A nanobody against Muldoonvirus glutaredoxin

The starting design is a nanobody that sits mostly on the loops of a glutaredoxin from Muldoonvirus, reaching one edge of a helix. The structures and binding effects described here all come from computation, and none has been measured.

Target sequence: MIKVYGLPKRVENCYACKRTRQVLDALGVEYKYHEIYEMAGVISWKPGMRAVMQEARAVHGHSSVPLVYSGDTYVGGLRKLLEHLESLGYDTDI

Starting nanobody: EVQLVESGGGLVQAGGSLRLSCVASGINFEDDLMAWYRQPPGNERDWVATIVGAHPDYADSVKGRFTVSRDNAKNTLYLQMNSLEPEDTATYYCWDSDNKIWGQGTLVTVSS

Computed backbone of the complex, before any changes:
Amino acid sequence: MIKVYGLPKRVENCYACKRTRQVLDALGVEYKYHEIYEMAGVISWKPGMRAVMQEARAVHGHSSVPLVYSGDTYVGGLRKLLEHLESLGYDTDI
Amino acid sequence: EVQLVESGGGLVQAGGSLRLSCVASGINFEDDLMAWYRQPPGNERDWVATIVGAHPDYADSVKGRFTVSRDNAKNTLYLQMNSLEPEDTATYYCWDSDNKIWGQGTLVTVSS
Repeated sequence: MIKVYGLPKRVENCYACKRTRQVLDALGVEYKYHEIYEMAGVISWKPGMRAVMQEARAVHGHSSVPLVYSGDTYVGGLRKLLEHLESLGYDTDI
Repeated sequence: EVQLVESGGGLVQAGGSLRLSCVASGINFEDDLMAWYRQPPGNERDWVATIVGAHPDYADSVKGRFTVSRDNAKNTLYLQMNSLEPEDTATYYCWDSDNKIWGQGTLVTVSS
């Protein structure tokens, strides 16, 4: 199961987050998209998301979005996801 | 204790620029979800910009004119405001989501 952590879809200005979803959708790869914060009322972290992002920074040096895992295995951002998918036999030139 | 202090507000003519600062004390905000809000006279507090890590997001009304950034060494959040319009007149507040605190605000007045 691919897990993608990124900006809220509603106000997203992150091309890489959007492209990640587009590629996974087009390839039929199962994934879960976790919005890291919510915009209802005052902006706040969604439950558990601060911890996810903090760990990615501390353990993997990853401080950007999207943040991608395969199960519990760190993958990286968009470029690393594409490399990961190609290693599994997907054609990511779409 | 933990405080956020905004500065850099003032009176500016339409088309002008201002740079707001928000200095945090009593905390290290490096990993915090930070935002700028503004409250126009007689209106509700509106979202302006958000930053997490180095990744910003903006309200449509300010996109392309405002830039949020963070200097973690100085524990300071910035809002660069260009091409200011009278509708940008408001008290600007910084918000730290992790500590759930507001600054006291800095007034920006844009005259025509």

Residues are numbered sequentially along each chain, not by an antibody scheme. The binder's Leu33, in CDR1, rests against the target's Tyr37, Ile43, Ser44 and Trp45. Around it, the binder's own Tyr37, along with Trp47, Trp95 and Trp102, covers the target's Met39, Val42 and Ile43. The binder's Glu30 and Asp31 form salt bridges with target Arg57, and its Asp32 and Asp98 with target Arg50. CDR2 extends toward the target's Leu7, Asn13 and Val65. Each round alters the baseline, meaning the best design so far, and is judged against it.

1. Would L33E likely compromise the binder's hold on the target? Yes, the hold is predicted to be far weaker. The binder's Leu33 lies against the target's Tyr37, Ile43, Ser44 and Trp45, whereas the glutamate variant has no dependable binding pose. This patch is mostly nonpolar, so a carboxylate probably gives up its water without finding a positive partner. Leucine stays.

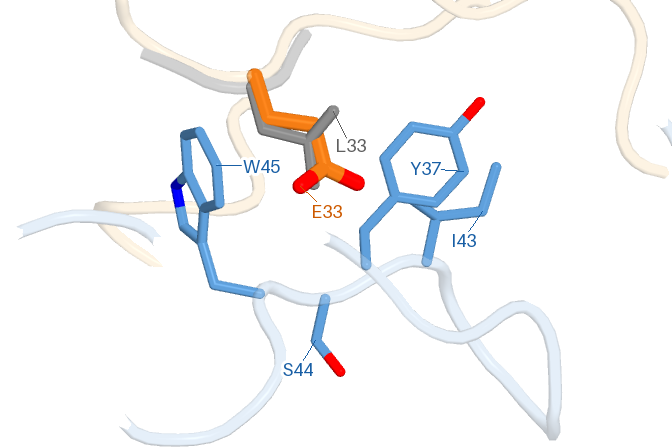
L33E laid onto the earlier pose beside target Tyr37, Ile43, Ser44 and Trp45, with the old side chain gray, the new one orange and target residues blue. Here and below, any dashes link polar atoms that lie close in one sampled model; a bond that most other predictions lack is treated as absent in the text.

2. Should S97R be avoided? Yes, predicted binding drops steeply. Ser97, in the binder's CDR3, hydrogen-bonds to the backbone of target Ile43, and with arginine the complex cannot be modelled with confidence. A long side chain may have no room so close to the target's main chain, and its charge may sit badly near target Arg50. The baseline is unchanged.

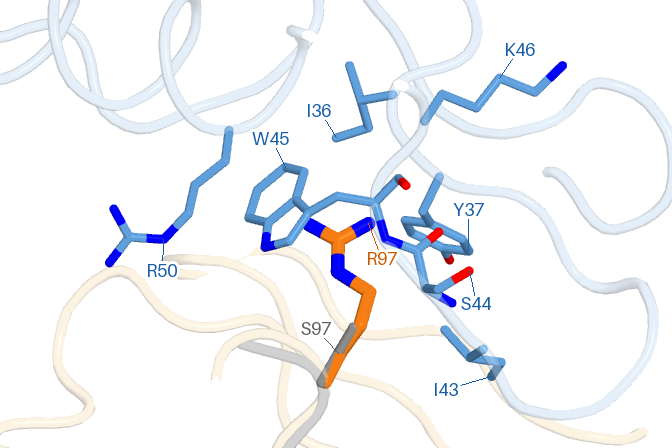
S97R laid onto the earlier pose, with target Ile43, Trp45, Lys46 and Arg50.

3. Does H55F+D57F make this a better binder? No, a far worse one by prediction. In the baseline's CDR2, His55 touches the target's Leu7, Cys14 and Val65, while Asp57 lies against target Val11 and hydrogen-bonds to Asn13. No convincing pose emerges with both replaced. Two phenyl rings may crowd this area, but the round cannot apportion the blame, and the pair is dropped.

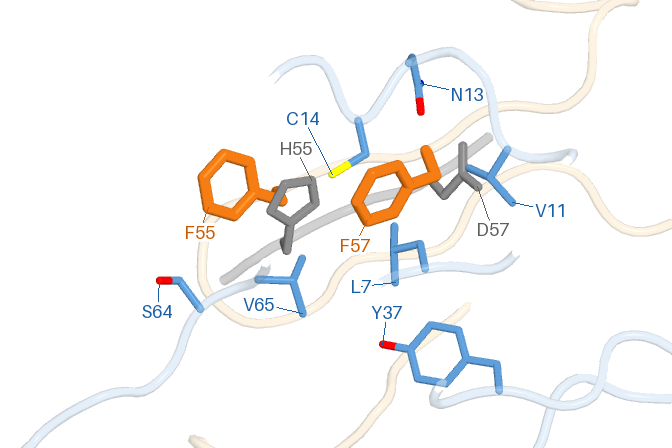
H55F+D57F with target Leu7, Val11, Asn13, Cys14 and Val65.

4. Could G53E boost the binder's affinity for the target? No, predicted binding stays about level. The binder's Gly53, in CDR2, only grazes target Ser63. Glutamate makes fuller contact there, but the binder's Glu30 stops leaning on target Arg57. The position evidently has room for a side chain, though the gain and loss may cancel. Glycine remains.

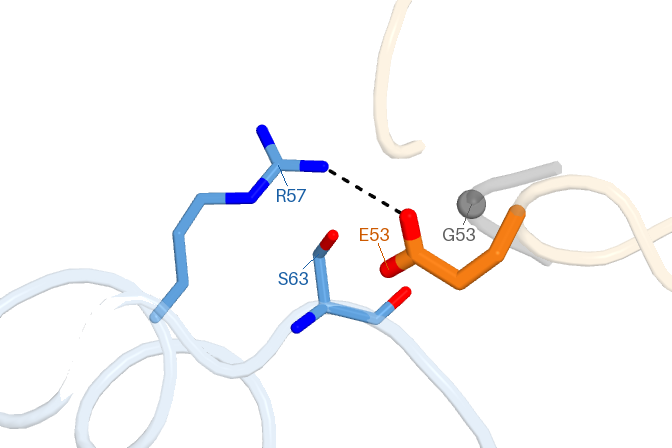
G53E with target Arg57 and Ser63.

5. Would D57F alone likely compromise the hold? Yes, it is expected to do so severely. Where the binder's Asp57 meets the target's Val11 and Asn13, phenylalanine leaves the binder without a reliable pose. The ring is probably too bulky to fit against that loop. This substitution could account for round 3 by itself, leaving the effect of H55F unknown. It is not kept.

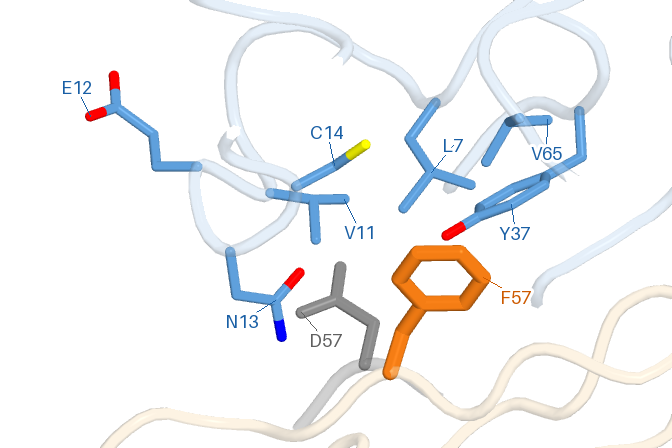
D57F with target Val11, Glu12, Asn13 and Tyr37.

6. Should D31P+L33N be avoided? Yes, modelled binding falls sharply. The pair removes the binder's Asp31, salt-bridged to target Arg57, and its Leu33, seated by the target's Tyr37 and Trp45, and the resulting pose is uncertain. A polar group at 33 may be costly, as in round 1, but proline could also distort CDR1. The effects cannot be separated, and the baseline stands.

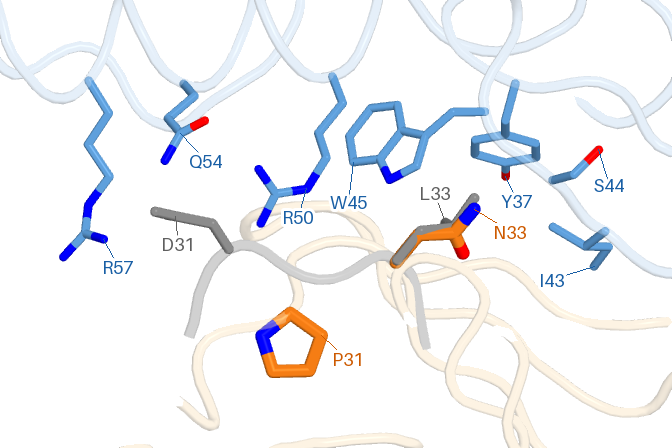
D31P+L33N laid onto the earlier pose, with target Tyr37, Ile43, Trp45 and Arg57.

7. Does D57G make this a better binder? Yes, the prediction says it does. Glycine gives up the hydrogen bond from binder Asp57 to target Asn13 and hardly reaches that residue or Val11. In exchange, the binder's His55 gains contact with target Ser64 and a hydrogen bond to the backbone of Val65. Taken with round 5, this suggests that space is tight at 57, and that removing the side chain lets CDR2 settle closer. Shedding a negative charge near target Glu12 may also help. D57G enters the baseline.

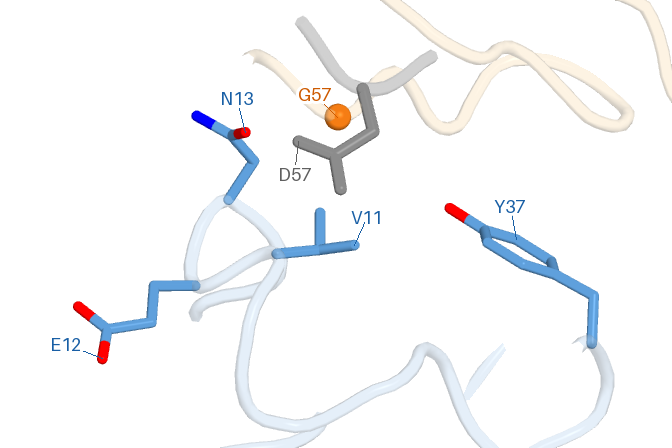
D57G with target Val11, Glu12, Asn13 and Tyr37.

8. Could G53Y boost affinity? Yes, it likely does. The binder's Gly53 has no lasting contact in this baseline, while tyrosine lies against the target's Met53, Ser63 and Ser64. The binder's Asp98 also gains contact with target Trp45. A broad ring presumably fills the gap between the target's helix and loop better than the charged glutamate of round 4. G53Y is carried forward.

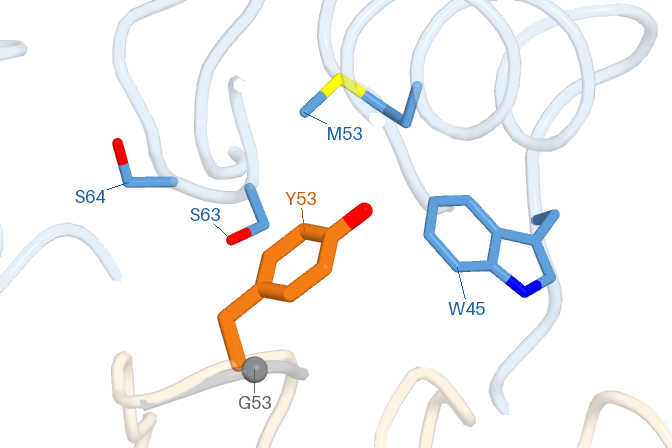
G53Y with target Trp45, Met53, Ser63 and Ser64.

9. Would E30D likely compromise the hold? Unlikely; the predicted hold is about the same. In the current baseline, the binder's Glu30 only brushes target Arg57, and aspartate does likewise. Shortening a loosely engaged side chain while keeping its charge probably changes little. Glu30 stays.

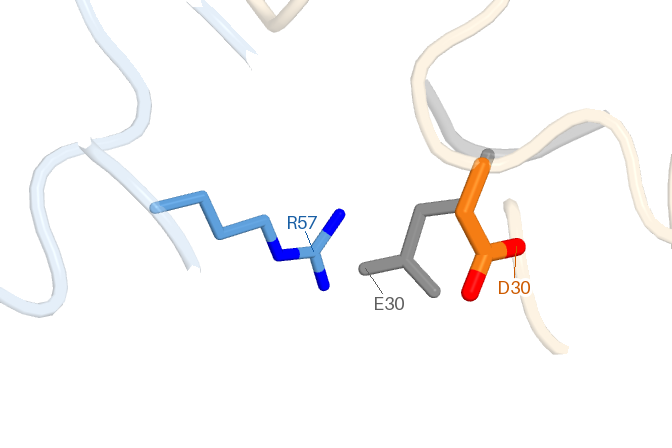
E30D with target Arg57.

10. Should D32Q+Y53S be avoided? Yes, computed binding drops. The binder's residue 32 scarcely reaches target Arg50 as either aspartate or glutamine. At 53, serine trades the ring's contact with the target's Met53, Ser63 and Ser64 for a hydrogen bond to the Ser63 backbone. Elsewhere, binder Tyr37 parts from target Val42, binder Trp47 from target Val11, and binder Ser97 loses its bond to target Ile43. The missing ring is a plausible cause, though the lost charge at 32 may contribute. Neither substitution is kept.

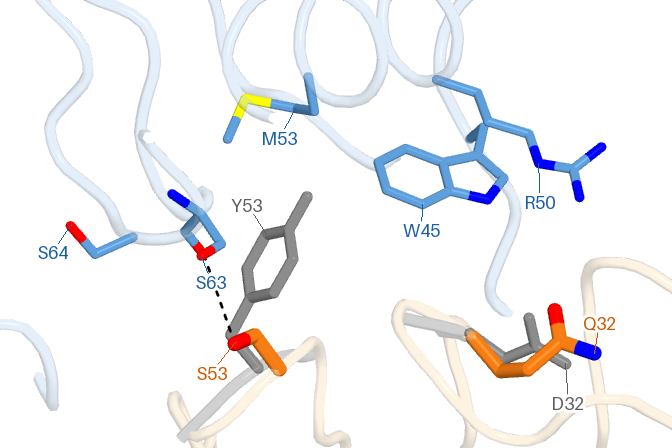
D32Q+Y53S with target Arg50, Met53, Ser63 and Ser64.

11. Does A54S make this a better binder? No, it is predicted to be much the same. Neither alanine nor serine at this CDR2 position keeps up any contact with the target, so the added hydroxyl apparently has nothing to engage. Ala54 remains.

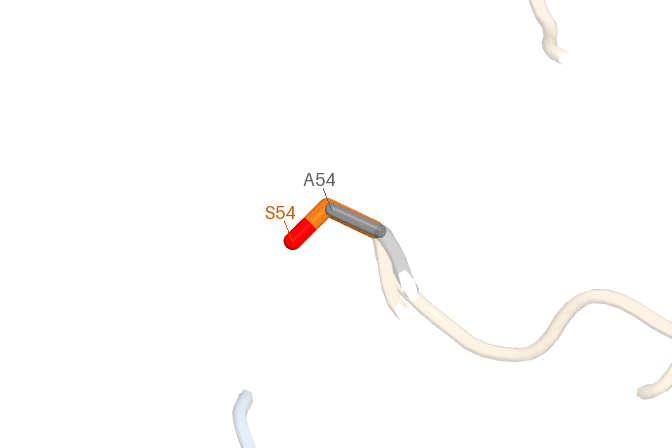
A54S, with no target residue near enough to be drawn.

12. Could Y53N boost affinity? No, it likely reduces it. Like serine, asparagine hydrogen-bonds to the backbone of target Ser63 but gives up tyrosine's spread over Met53, Ser63 and Ser64. The binder's Asp32 gains a salt bridge with target Arg50, yet its Asp31, Val52 and Pro56 lose contacts with the target's Arg57, Tyr37 and Asn13, respectively. An exposed hydrogen bond, which competes with water, seems poor compensation for the ring. Tyr53 stays.

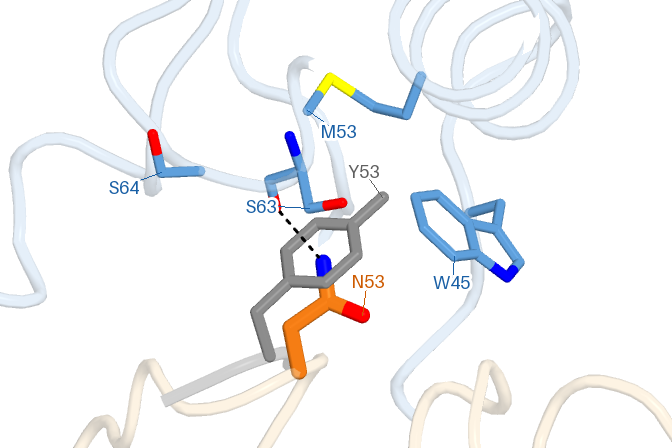
Y53N with target Trp45, Met53, Ser63 and Ser64.

13. Would S97G likely compromise the hold? Unlikely; the modelled hold hardly changes. The binder's Ser97 hydrogen-bonds to the backbone of target Ile43, whereas glycine just skims Ile43 and Trp45, and the binder's Thr50 comes into contact with Ile43. With round 2, this suggests that smallness matters more at 97 than the hydrogen bond. The baseline keeps serine.

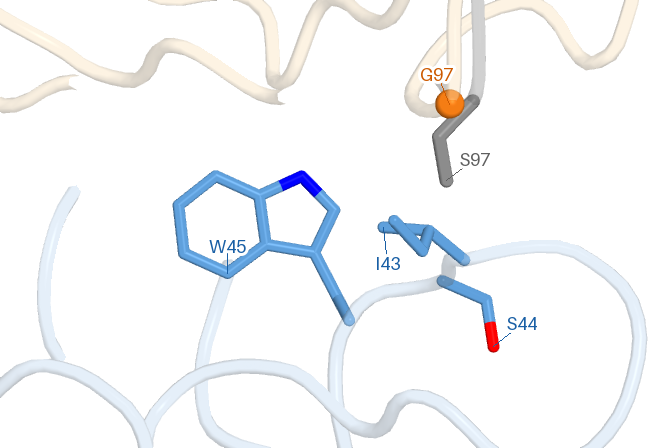
S97G with target Ile43, Ser44 and Trp45.

14. Should A35S+H55I be avoided? No, it boosts predicted binding. The binder's residue 35, in CDR1, is at the fringe of target Ile43 before and after. At 55, histidine touches the target's Leu7 and Val65 and hydrogen-bonds to the Val65 backbone; isoleucine forgoes that bond but fits against Leu7, Ser63, Ser64 and Val65. The binder's Tyr53 now meets target Arg57, and its Tyr58 backbone bonds to target Asn13, while its Asp31, Tyr37 and Val52 lose contacts with the target's Arg57, Val42 and Tyr37, respectively. A branched hydrocarbon plausibly suits the leucine and valine opposite, but neither substitution is tested alone. Both join the baseline.

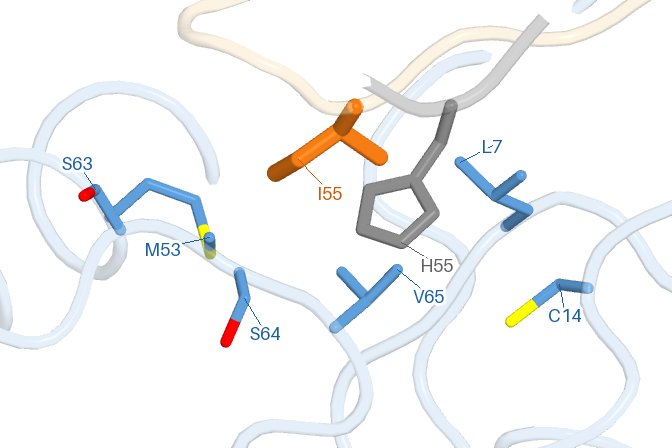
H55I with target Leu7, Ser63, Ser64 and Val65.

15. Does Y53A make this a better binder? No, a worse one according to the prediction. The binder's Tyr53 now rests on the target's Arg57 and Ser63, while alanine only just reaches Ser63. Together with the serine and asparagine variants, this points to the ring's surface as what counts. Tyrosine is retained.

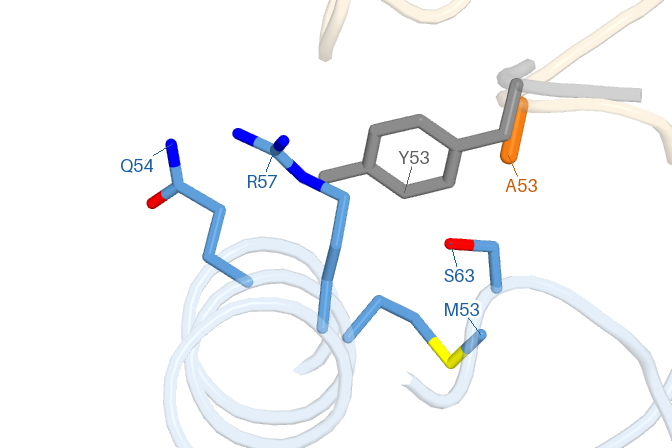
Y53A with target Met53, Gln54, Arg57 and Ser63.

16. Could I55F+P56T boost affinity? No, it is expected to reduce it greatly. The binder's Phe55 still meets the target's Leu7, Ser64 and Val65 but loses Ser63, and Thr56 preserves proline's backbone hydrogen bond to target Asn13. Such small contact changes do not explain so large a drop. The ring may fit poorly, or CDR2 may need proline's stiffness. The pair is discarded.

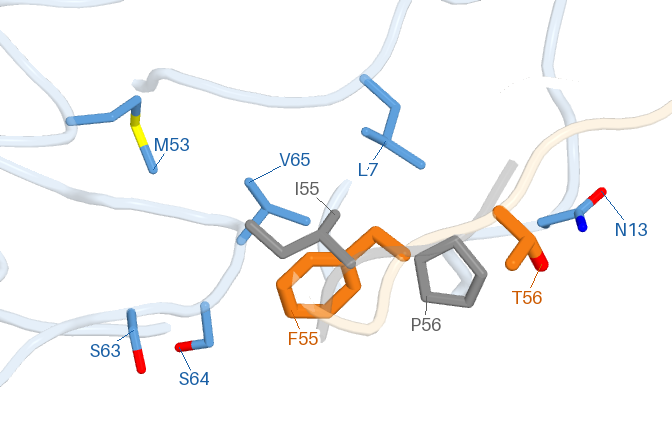
I55F+P56T with target Leu7, Asn13, Ser63, Ser64 and Val65.

17. Would L33F likely compromise the hold? Yes, the predicted hold is far weaker. Phenylalanine keeps leucine's contacts with the target's Tyr37 and Trp45 and reaches Ile36, but leaves Ile43 and Ser44. Neighboring contacts reshuffle: binder Tyr37 shifts from target Ile43 to Val42, binder Thr50 from target Tyr37 to Ile43, and binder Val52 loses target Trp45, while binder Asp31 regains target Arg57. Since polar replacements also fare badly, the site seems to need leucine's size and shape as well as its nonpolar character. Leu33 stays.

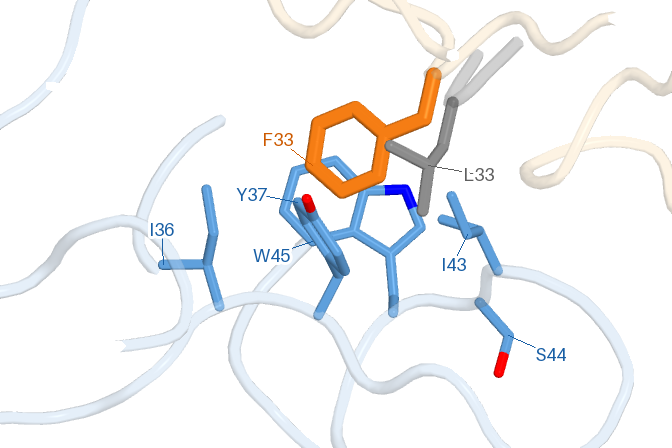
L33F with target Ile36, Tyr37, Ile43, Ser44 and Trp45.

The best design overall is the baseline from round 14, carrying A35S+G53Y+H55I+D57G. It is predicted to bind far better than the start, with a confidently modelled interface.

Final nanobody: EVQLVESGGGLVQAGGSLRLSCVASGINFEDDLMSWYRQPPGNERDWVATIVYAIPGYADSVKGRFTVSRDNAKNTLYLQMNSLEPEDTATYYCWDSDNKIWGQGTLVTVSS

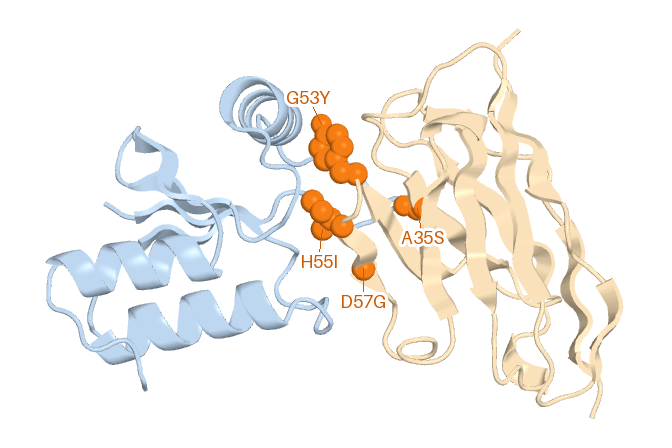
The whole final complex, with the target pale blue, the binder pale orange and side chains that differ from the start as orange spheres.

What does this target want from a binder? The predictions favor leucine at binder position 33, seated against the target's Tyr37, Ile43, Ser44 and Trp45. Around it, the binder's Tyr37, Trp47, Trp95 and Trp102 cover the target's loop from Met39 to Ile43, and the binder's Glu30, Asp31 and Asp98 pair with the target's Arg57 and Arg50. Most of these supporting residues are never varied, so their importance is inferred from the modelled structure.

In CDR2, the predictions favor tyrosine at 53, lying on the target's Arg57 and Ser63, and glycine at 57. Isoleucine at 55, facing the target's Leu7 and Val65, is favored in combination with Ser35. Position 97 appears to need a small residue, while the conservative swaps at 30 and 54 make little difference. The predictions argue against charge or an aromatic ring at 33, bulk at 57 or 97, small replacements for Tyr53, and Phe55 paired with Thr56. Across these rounds, close fit tends to count for more than any single hydrogen bond.